Designing a minibinder against a signal peptide-containing protein

A tyrosine set among leucines and an isoleucine marks the binding site on this signal peptide-containing protein. The site is mostly helical, with a hydrophobic stretch bordered by polar and charged side chains. All structures and outcomes here come from a structure prediction model, and real binding may differ.

Target sequence: MKFKLFFLSFLAFGCYADENVIDPEICNVMKKVSYTVMEARQQKVPSEDLQQIANSLEDPKAKQLYQDLINSAYSTKVFKTSFFKRKAIEDFQTAWYQECLSRKEK

Starting binder, 93 residues: DNEDEFRRLRRRFRRAARIAKRIQKRMSEFEQFLLSFLLINVIAQIRIAEKAARRQRERGSESDEREARIDLIILREALREFEEFLERIERRQ

Computed backbone of the complex, before any changes:
């Protein structure tokens, strides 16, 4: 199954990166957060639990990015086997991490 | 035991969250961006560990116990990274 990302998700991150020099630590953070969000999806954590966190954020760029991350993860189906769950998590993590790295190199 | 460890980590997070709220005004815009990601990471991992603990309690299998223990290790590491970030801000005066 093809992982789908919303263009607005990457545009929001790109806009932030264009405005600021990204600290090397941010891509490592994105790697970890994307892994965790997809793991929560695959373990059927209700999206409302994570959206509540995003909605409480004061920084509007961070809020939009996290909302986009959650929406992207929750548009992915929950797989039946541990193998495919792990693959979905790792693919999602890789996509977001690589996008972060590509913006940082600009 | 896994439930005891989860409760200890959750209390530890609550203490760290209070520190973060107290020093948030001393953070740069970039640091507040990082804080947001670190909070999301810890809170999401708390929810995952909570579900794993519930499965272990309800089913009790060796596999469920092992999964709950792994989720606690991941939560502990996420919390440590959050705490180290806060320590860096505090050391800055």
């Amino acid at each position: 199954m093809k992982f789908k990302l919303f263009f607005l998700s990457f545009l929001a991150f790109g806009c932030y990166a264009d405005e600021n020099v990204i600290d090397p630590e941010i891509c490592n953070v994105m790697k970890k957060v994307s892994y965790t969000v997809m793991e929560a999806r695959q373990q059927k954590v209700p999206s409302e639990d994570l959206q509540q966190i995003a909605n409480s954020l004061e920084d509007p760029k961070a809020k939009q990015l996290y909302q986009d991350l959650i929406n992207s993860a929750y548009s992915t189906k929950v797989f039946k086997t541990s193998f495919f769950k792990r693959k979905a998590i790792e693919d999602f993590q890789t996509a977001w991490y690589q996008e972060c790295l590509s913006r940082k190199e600009k | 035991d896994n439930e005891d460890e989860f409760r200890r980590l959750r209390r530890r997070f609550r203490r760290a969250a209070r520190i973060a709220k107290r020093i948030q005004k001393r953070m740069s815009e970039f640091e507040q961006f990082l804080l947001s990601f670190l909070l999301i990471n810890v809170i999401a991992q708390i929810r995952i560990a909570e579900k794993a603990a519930r499965r272990q309690r309800e089913r009790g299998s060796e596999s469920d116990e092992r999964e709950a223990r792994i989720d606690l290790i991941i939560l502990r590491e996420a919390l440590r990274e959050f705490e180290e970030f806060l320590e860096r801000i505090e050391r800055r005066q």

The binder initially meets the target mainly through helix 2. Its F33 and F37 lie against target residues including V29, V33 and L65, and its I40 reaches the tyrosine, Y66. Farther along, the binder's I48 rests on the target's E39 and A40. All mutations are in the binder, and each variant is built from and compared with the working design, the best one so far.

1. I to V at position 40 greatly reduces predicted binding. In helix 2, the isoleucine sits against the target's I53, L57 and Y66, whereas the valine variant cannot be placed reliably. Valine is one carbon shorter, which may matter in this starting arrangement, but there is no dependable structure to confirm it.

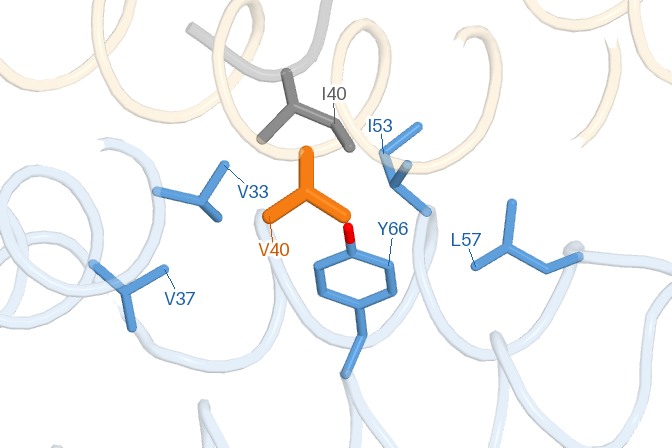
I to V at position 40 near target I53, L57 and Y66, with the old side chain gray, the new one orange and target residues blue. Only one of the repeated predictions is pictured each time, with dashes for its possible hydrogen bonds; the description keeps to bonds found in a majority of the models.

2. With N to F at position 41, predicted binding is sharply reduced. The asparagine, in helix 2, hydrogen bonds to the target's T36. Phenylalanine still touches T36 but cannot make that bond, and the binder's F30 loses the target's I22. A small polar partner seems to suit the threonine better than a ring does.

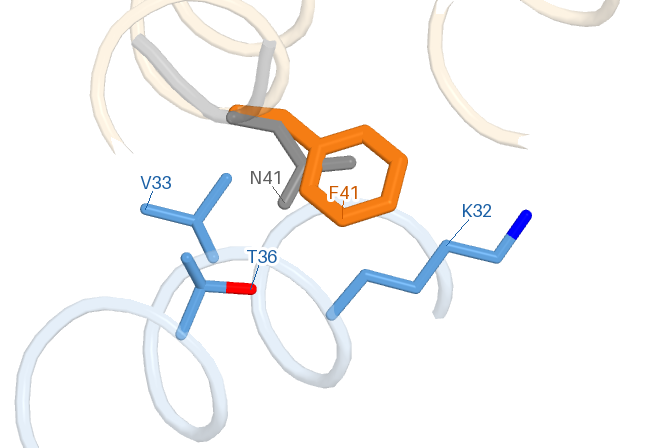
N to F at position 41, with target K32, V33 and T36.

3. This variant combines L to E at position 34, I to V at 40, D to E at 71 and R to M at 88, and predicted binding is reduced. E34 only grazes the target's V29, which leucine covered, and V40 trades the target's L57 for T36. Neither E71 nor M88, in helix 3, holds a contact. A charge beside V29 is a plausible cost, though the effects cannot be separated.

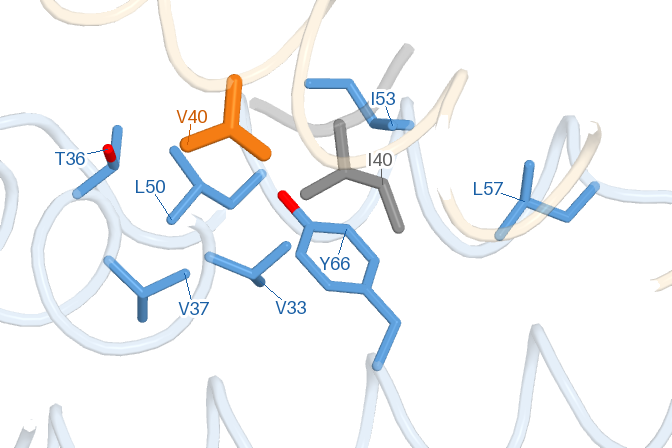
I to V at position 40, with target T36, I53, L57 and Y66.

4. S to F at position 36 leaves predicted binding reduced. The serine, in helix 2, touches the target's L57, and the ring extends to I53 and Y66 as well. However, the binder shifts and its I40 loses Y66, although its K51 gains a hydrogen bond to the backbone of the target's Q43. The ring may displace a neighbor more than it fills free space.

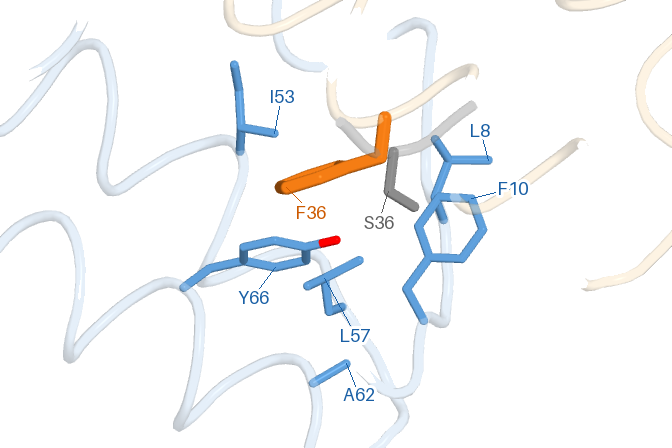
S to F at position 36, with target I53, L57 and Y66.

5. A to K at position 78 brings a large reduction in predicted binding. This helix 3 alanine has no lasting contact with the target, and with lysine the model finds no convincing complex. The contacts do not explain the result.

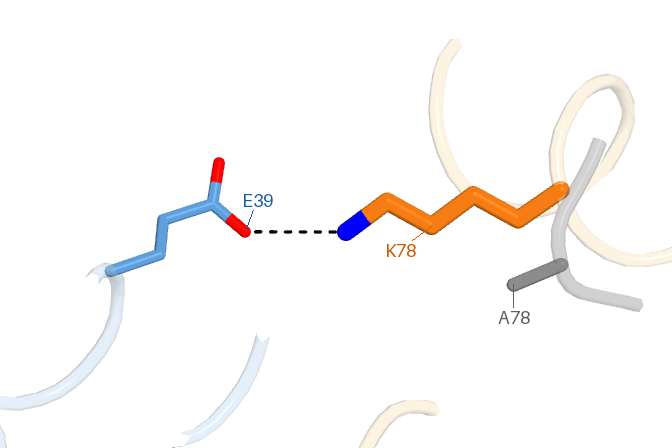
A to K at position 78, with target E39.

6. Q to N at position 24, F to R at 30, I to A at 48 and R to H at 55 together reduce predicted binding severely. The binder's position becomes uncertain. Before, its F30 met the target's I22, its I48 met E39 and A40, and its R55 hydrogen bonded to Q43, while its Q24 only brushed E58. Both ends of the helix 2 interface change at once, so no single cause stands out.

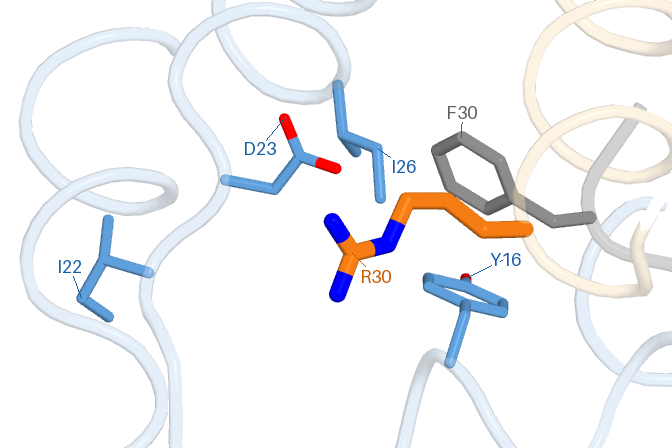
F to R at position 30, with target Y16, I22, D23 and I26.

7. With K to H at position 25, predicted binding is greatly improved. Neither residue, in helix 1, keeps a contact with the target. Elsewhere, the binder's F33 gains the target's M30 and its F30 leaves I22. The effect is presumably indirect, perhaps through how the helices settle, and the contacts do not account for its size. This variant becomes the working design.

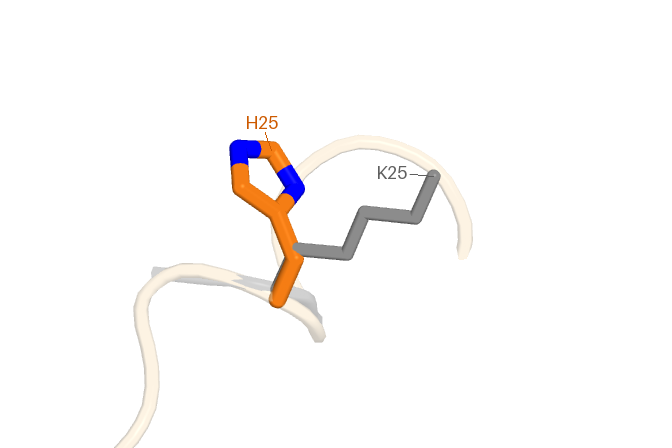
K to H at position 25, with the old binder laid onto the new pose and no target residue close enough to draw.

8. Q to L at position 32, L to G at 39, A to Q at 44 and I to L at 48 leave predicted binding much reduced. No reliable complex emerges. All lie in helix 2, where L39 touched the target's I53, I48 touched E39 and Q43, and Q32 and A44 made only glancing contact. Glycine can destabilize a helix and glutamine may crowd the space near the target's L50, but neither is tested alone.

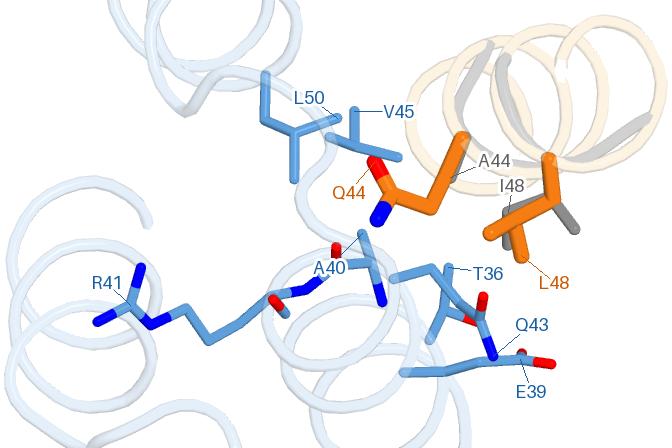
A to Q at position 44 and I to L at 48, laid onto the earlier pose, with target T36, E39, A40 and L50.

9. The mutations are S to T at position 36, I to V at 40, A to V at 44 and R to A at 91, and predicted binding is strongly reduced. T36 of the binder keeps the target's L57 but not Y66, V40 gives up V33 and L50, and V44 presses on the target's T36, A40 and L50. Position 91 makes no steady contact either way. The binder's F33 also loses Y66, including a backbone hydrogen bond, so together the mutations appear to loosen the fit around the tyrosine.

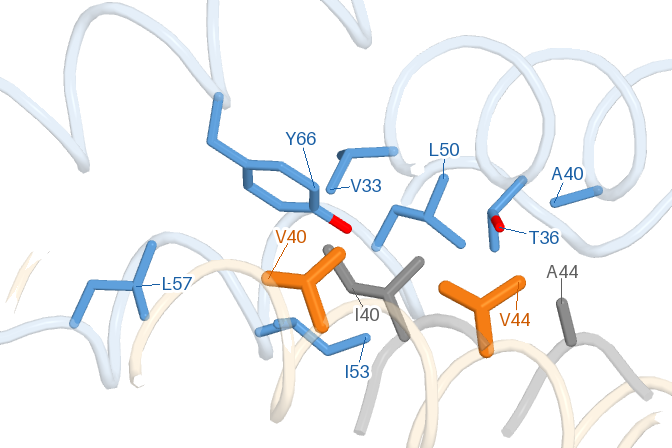
I to V at position 40 and A to V at 44, with target T36, L50, I53 and Y66.

10. Q to Y at position 32, F to S at 33, F to K at 37 and L to S at 39 greatly reduce predicted binding. The model cannot settle on a placement. The binder's phenylalanines had covered much of the hydrophobic stretch, including the target's V29, V33, L65 and Y66, and its L39 had met I53. Polar replacements probably suit that surface poorly, though their individual shares are unknown.

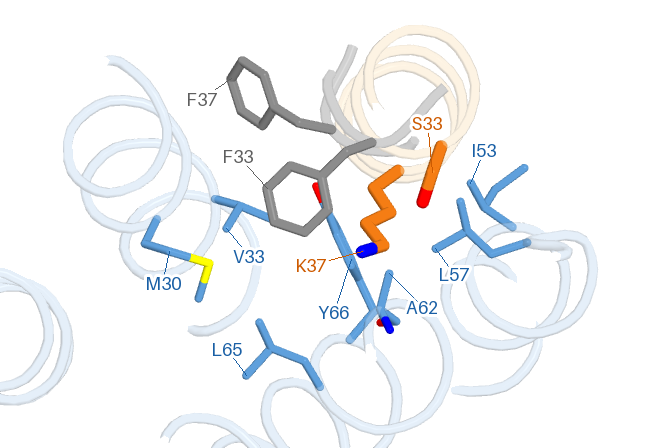
F to K at position 37 and F to S at 33, laid onto the earlier pose, with target M30, V33, L65 and Y66.

11. I to V at position 40, now alone in the H25 background, improves predicted binding. Valine keeps the target's I53 and Y66 and exchanges V33 and L50 for L57. The binder shifts, bringing its L34 onto the target's E25, I26 and V29 while its F33 leaves V29 and M30. The same mutation was costly in variant 1, so its value evidently depends on the rest of the binder. V40 joins the working design.

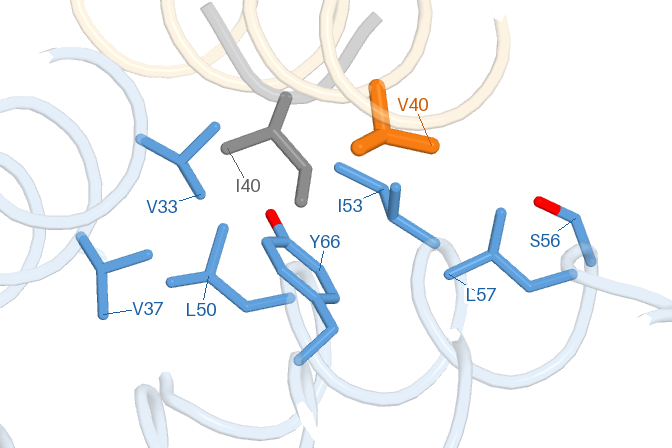
I to V at position 40, with target L50, I53, L57 and Y66.

12. Under I to A at position 48, predicted binding is drastically reduced. Isoleucine lies across the target's E39 and A40, and with alanine no trustworthy arrangement is found. A methyl group is probably too short to cover that surface. This mutation may also have contributed to the result of variant 6.

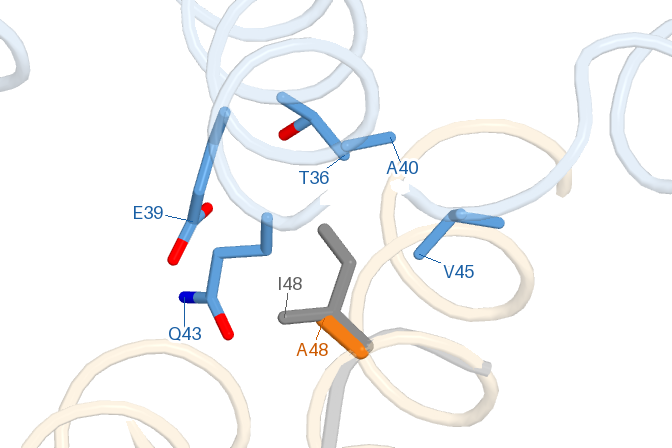
I to A at position 48, laid onto the earlier pose, with target E39, A40 and Q43.

13. L to F at position 34, F to Y at 37, I to E at 43 and I to L at 48 give a steep reduction in predicted binding. The complex is too uncertain to show new contacts. Previously L34 met the target's E25, I26 and V29, F37 lay among M30, V33 and Y66, and I43 met I53. Extra bulk, a buried hydroxyl or a charge beside I53 could each be responsible.

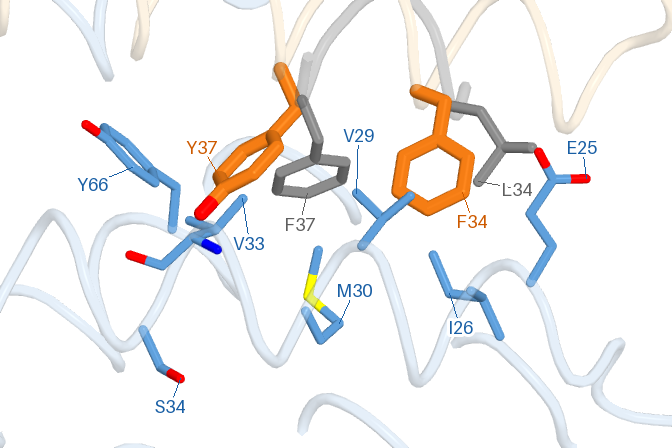
F to Y at position 37 and L to F at 34, laid onto the earlier pose, with target I26, V29, V33 and Y66.

14. F to M at position 37 leaves predicted binding essentially unchanged. Methionine retains the target's V33, A62 and L65 but lets go of M30 and Y66. The position seems to need hydrophobic bulk more than an aromatic ring. The working design keeps phenylalanine.

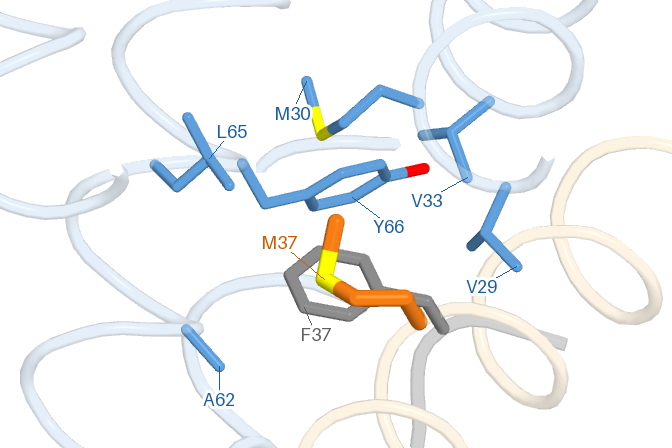
F to M at position 37, with target M30, V33, A62, L65 and Y66.

15. A to V at position 44 reduces predicted binding. Alanine just skims the target's T36, L50, I53 and Y66. Valine makes firmer contact with T36 and L50, but the binder's F37 trades M30 and Y66 for V29, and its N41 loses V33. A larger side chain may prop the helix away, which would also fit variants 8 and 9.

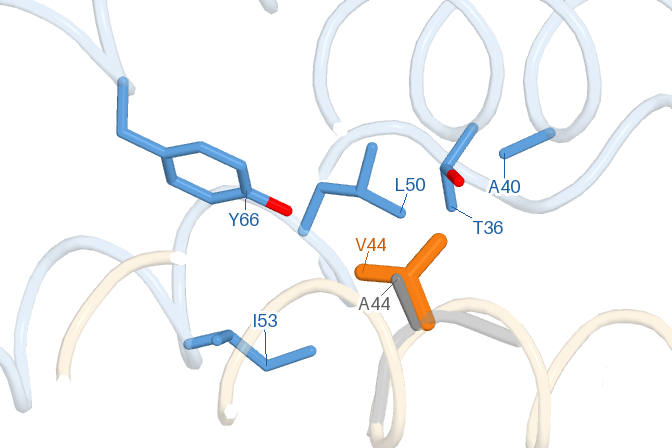
A to V at position 44, with target T36, L50, I53 and Y66.

16. After E to I at position 81, predicted binding is much reduced. The glutamate, in helix 3, lies against the target's K32, a complementary charge. Isoleucine instead meets A12 and C15 near the target's N terminus, as the binder shifts and its L34 loses the target's E25. The acid may help hold the binder in register.

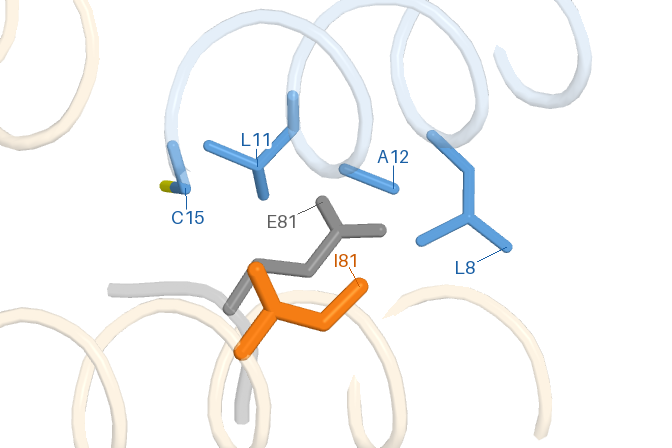
E to I at position 81, with the old binder laid onto the new pose, near target L11, A12 and C15.

17. D to S at position 1, F to K at 30, F to M at 37 and D to Q at 71 together improve predicted binding. K30 keeps contact with the target's D23 and I26 and adds salt bridges to D23 and E25. Q71 hydrogen bonds to the target's E39, where aspartate had placed a like charge, though the aspartate's bond to Q43 and that of the binder's Q45 to E39 are lost. M37 touches V33 and A62, and position 1 stays clear of the target. Since methionine alone made little difference, better charge matching is a likely explanation, but neither K30 nor Q71 is tested separately. All four enter the working design.

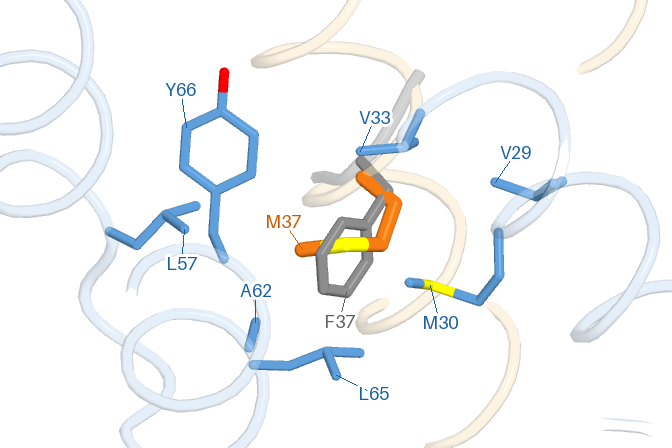
F to M at position 37, with target V33, A62, L65 and Y66.

18. With R to Q at position 55, predicted binding is about the same. Arginine, at the far end of the helix 2 interface, hydrogen bonds to the side chain and backbone of the target's Q43. Glutamine makes no lasting contact, while the binder's Q45 picks up T36. These peripheral bonds seem to add little, and R55 stays.

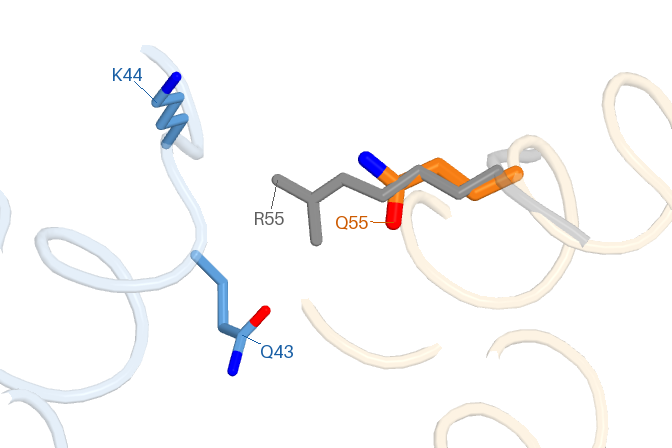
R to Q at position 55, with target Q43 and K44.

19. L to G at position 38, I to L at 48, E to A at 67 and I to T at 74 leave predicted binding practically unchanged. G38 loses the target's V29, which the binder's M37 takes up. L48 keeps the target's E39 and A40 and adds Q43 and V45. A67 removes a like charge near E39, and T74 drops faint contacts with Y35 and E39. Gains and losses may cancel, and none of these mutations is kept.

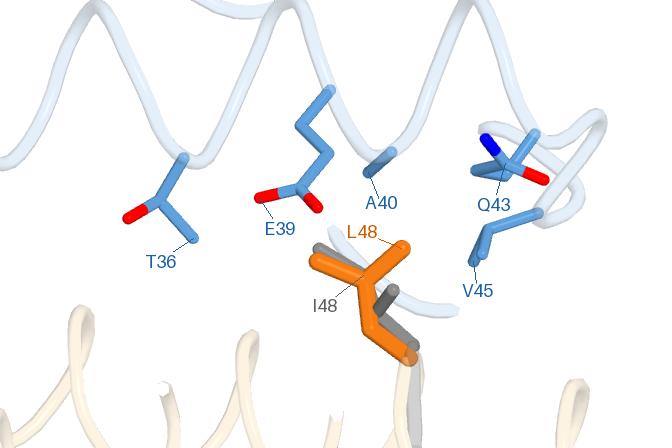
I to L at position 48, with target E39, A40, Q43 and V45.

The best design overall is variant 17, with a confidently modelled interface and predicted binding greatly improved over the start. It carries S1, H25, K30, M37, V40 and Q71.

Final sequence: SNEDEFRRLRRRFRRAARIAKRIQHRMSEKEQFLLSMLLVNVIAQIRIAEKAARRQRERGSESDEREARIQLIILREALREFEEFLERIERRQ

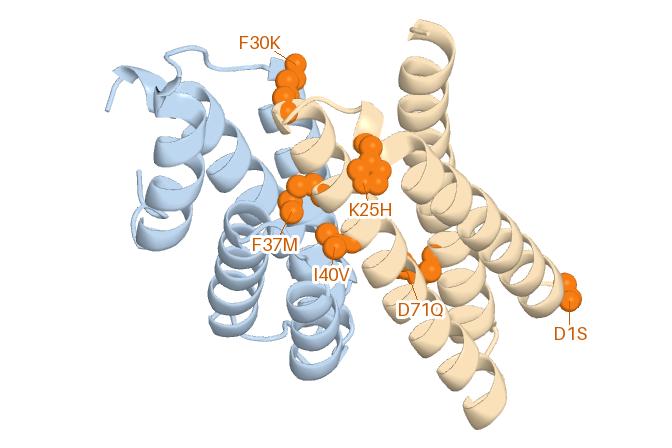
The whole final complex, with the target pale blue, the binder pale orange and side chains that differ from the start as orange spheres.

The predictions favor a binder that lays a hydrophobic helix face along this target. Binder positions 33, 34 and 37 cover the target's I26, V29, V33, A62 and L65, with either F or M serving at 37. Positions 40 and 43 bring aliphatic side chains to I53, and 40 also meets L57 and Y66, where the choice between I and V depends on context. Position 48 needs a sizeable aliphatic side chain over the target's E39 and A40.

Around that core, the predictions favor small residues at binder positions 36 and 44, asparagine at 41 for the target's T36, and glutamate at 81 beside K32. Lysine at 30 near the target's D23 and E25 and a neutral amide at 71 near E39 look helpful as a set. Away from the interface, histidine is favored over lysine at 25, and alanine over lysine at 78, for reasons the contacts do not reveal. The changes to avoid are added bulk at 36, 41 or 44, alanine at 48, isoleucine at 81 and, less certainly, polar or charged residues facing the hydrophobic stretch.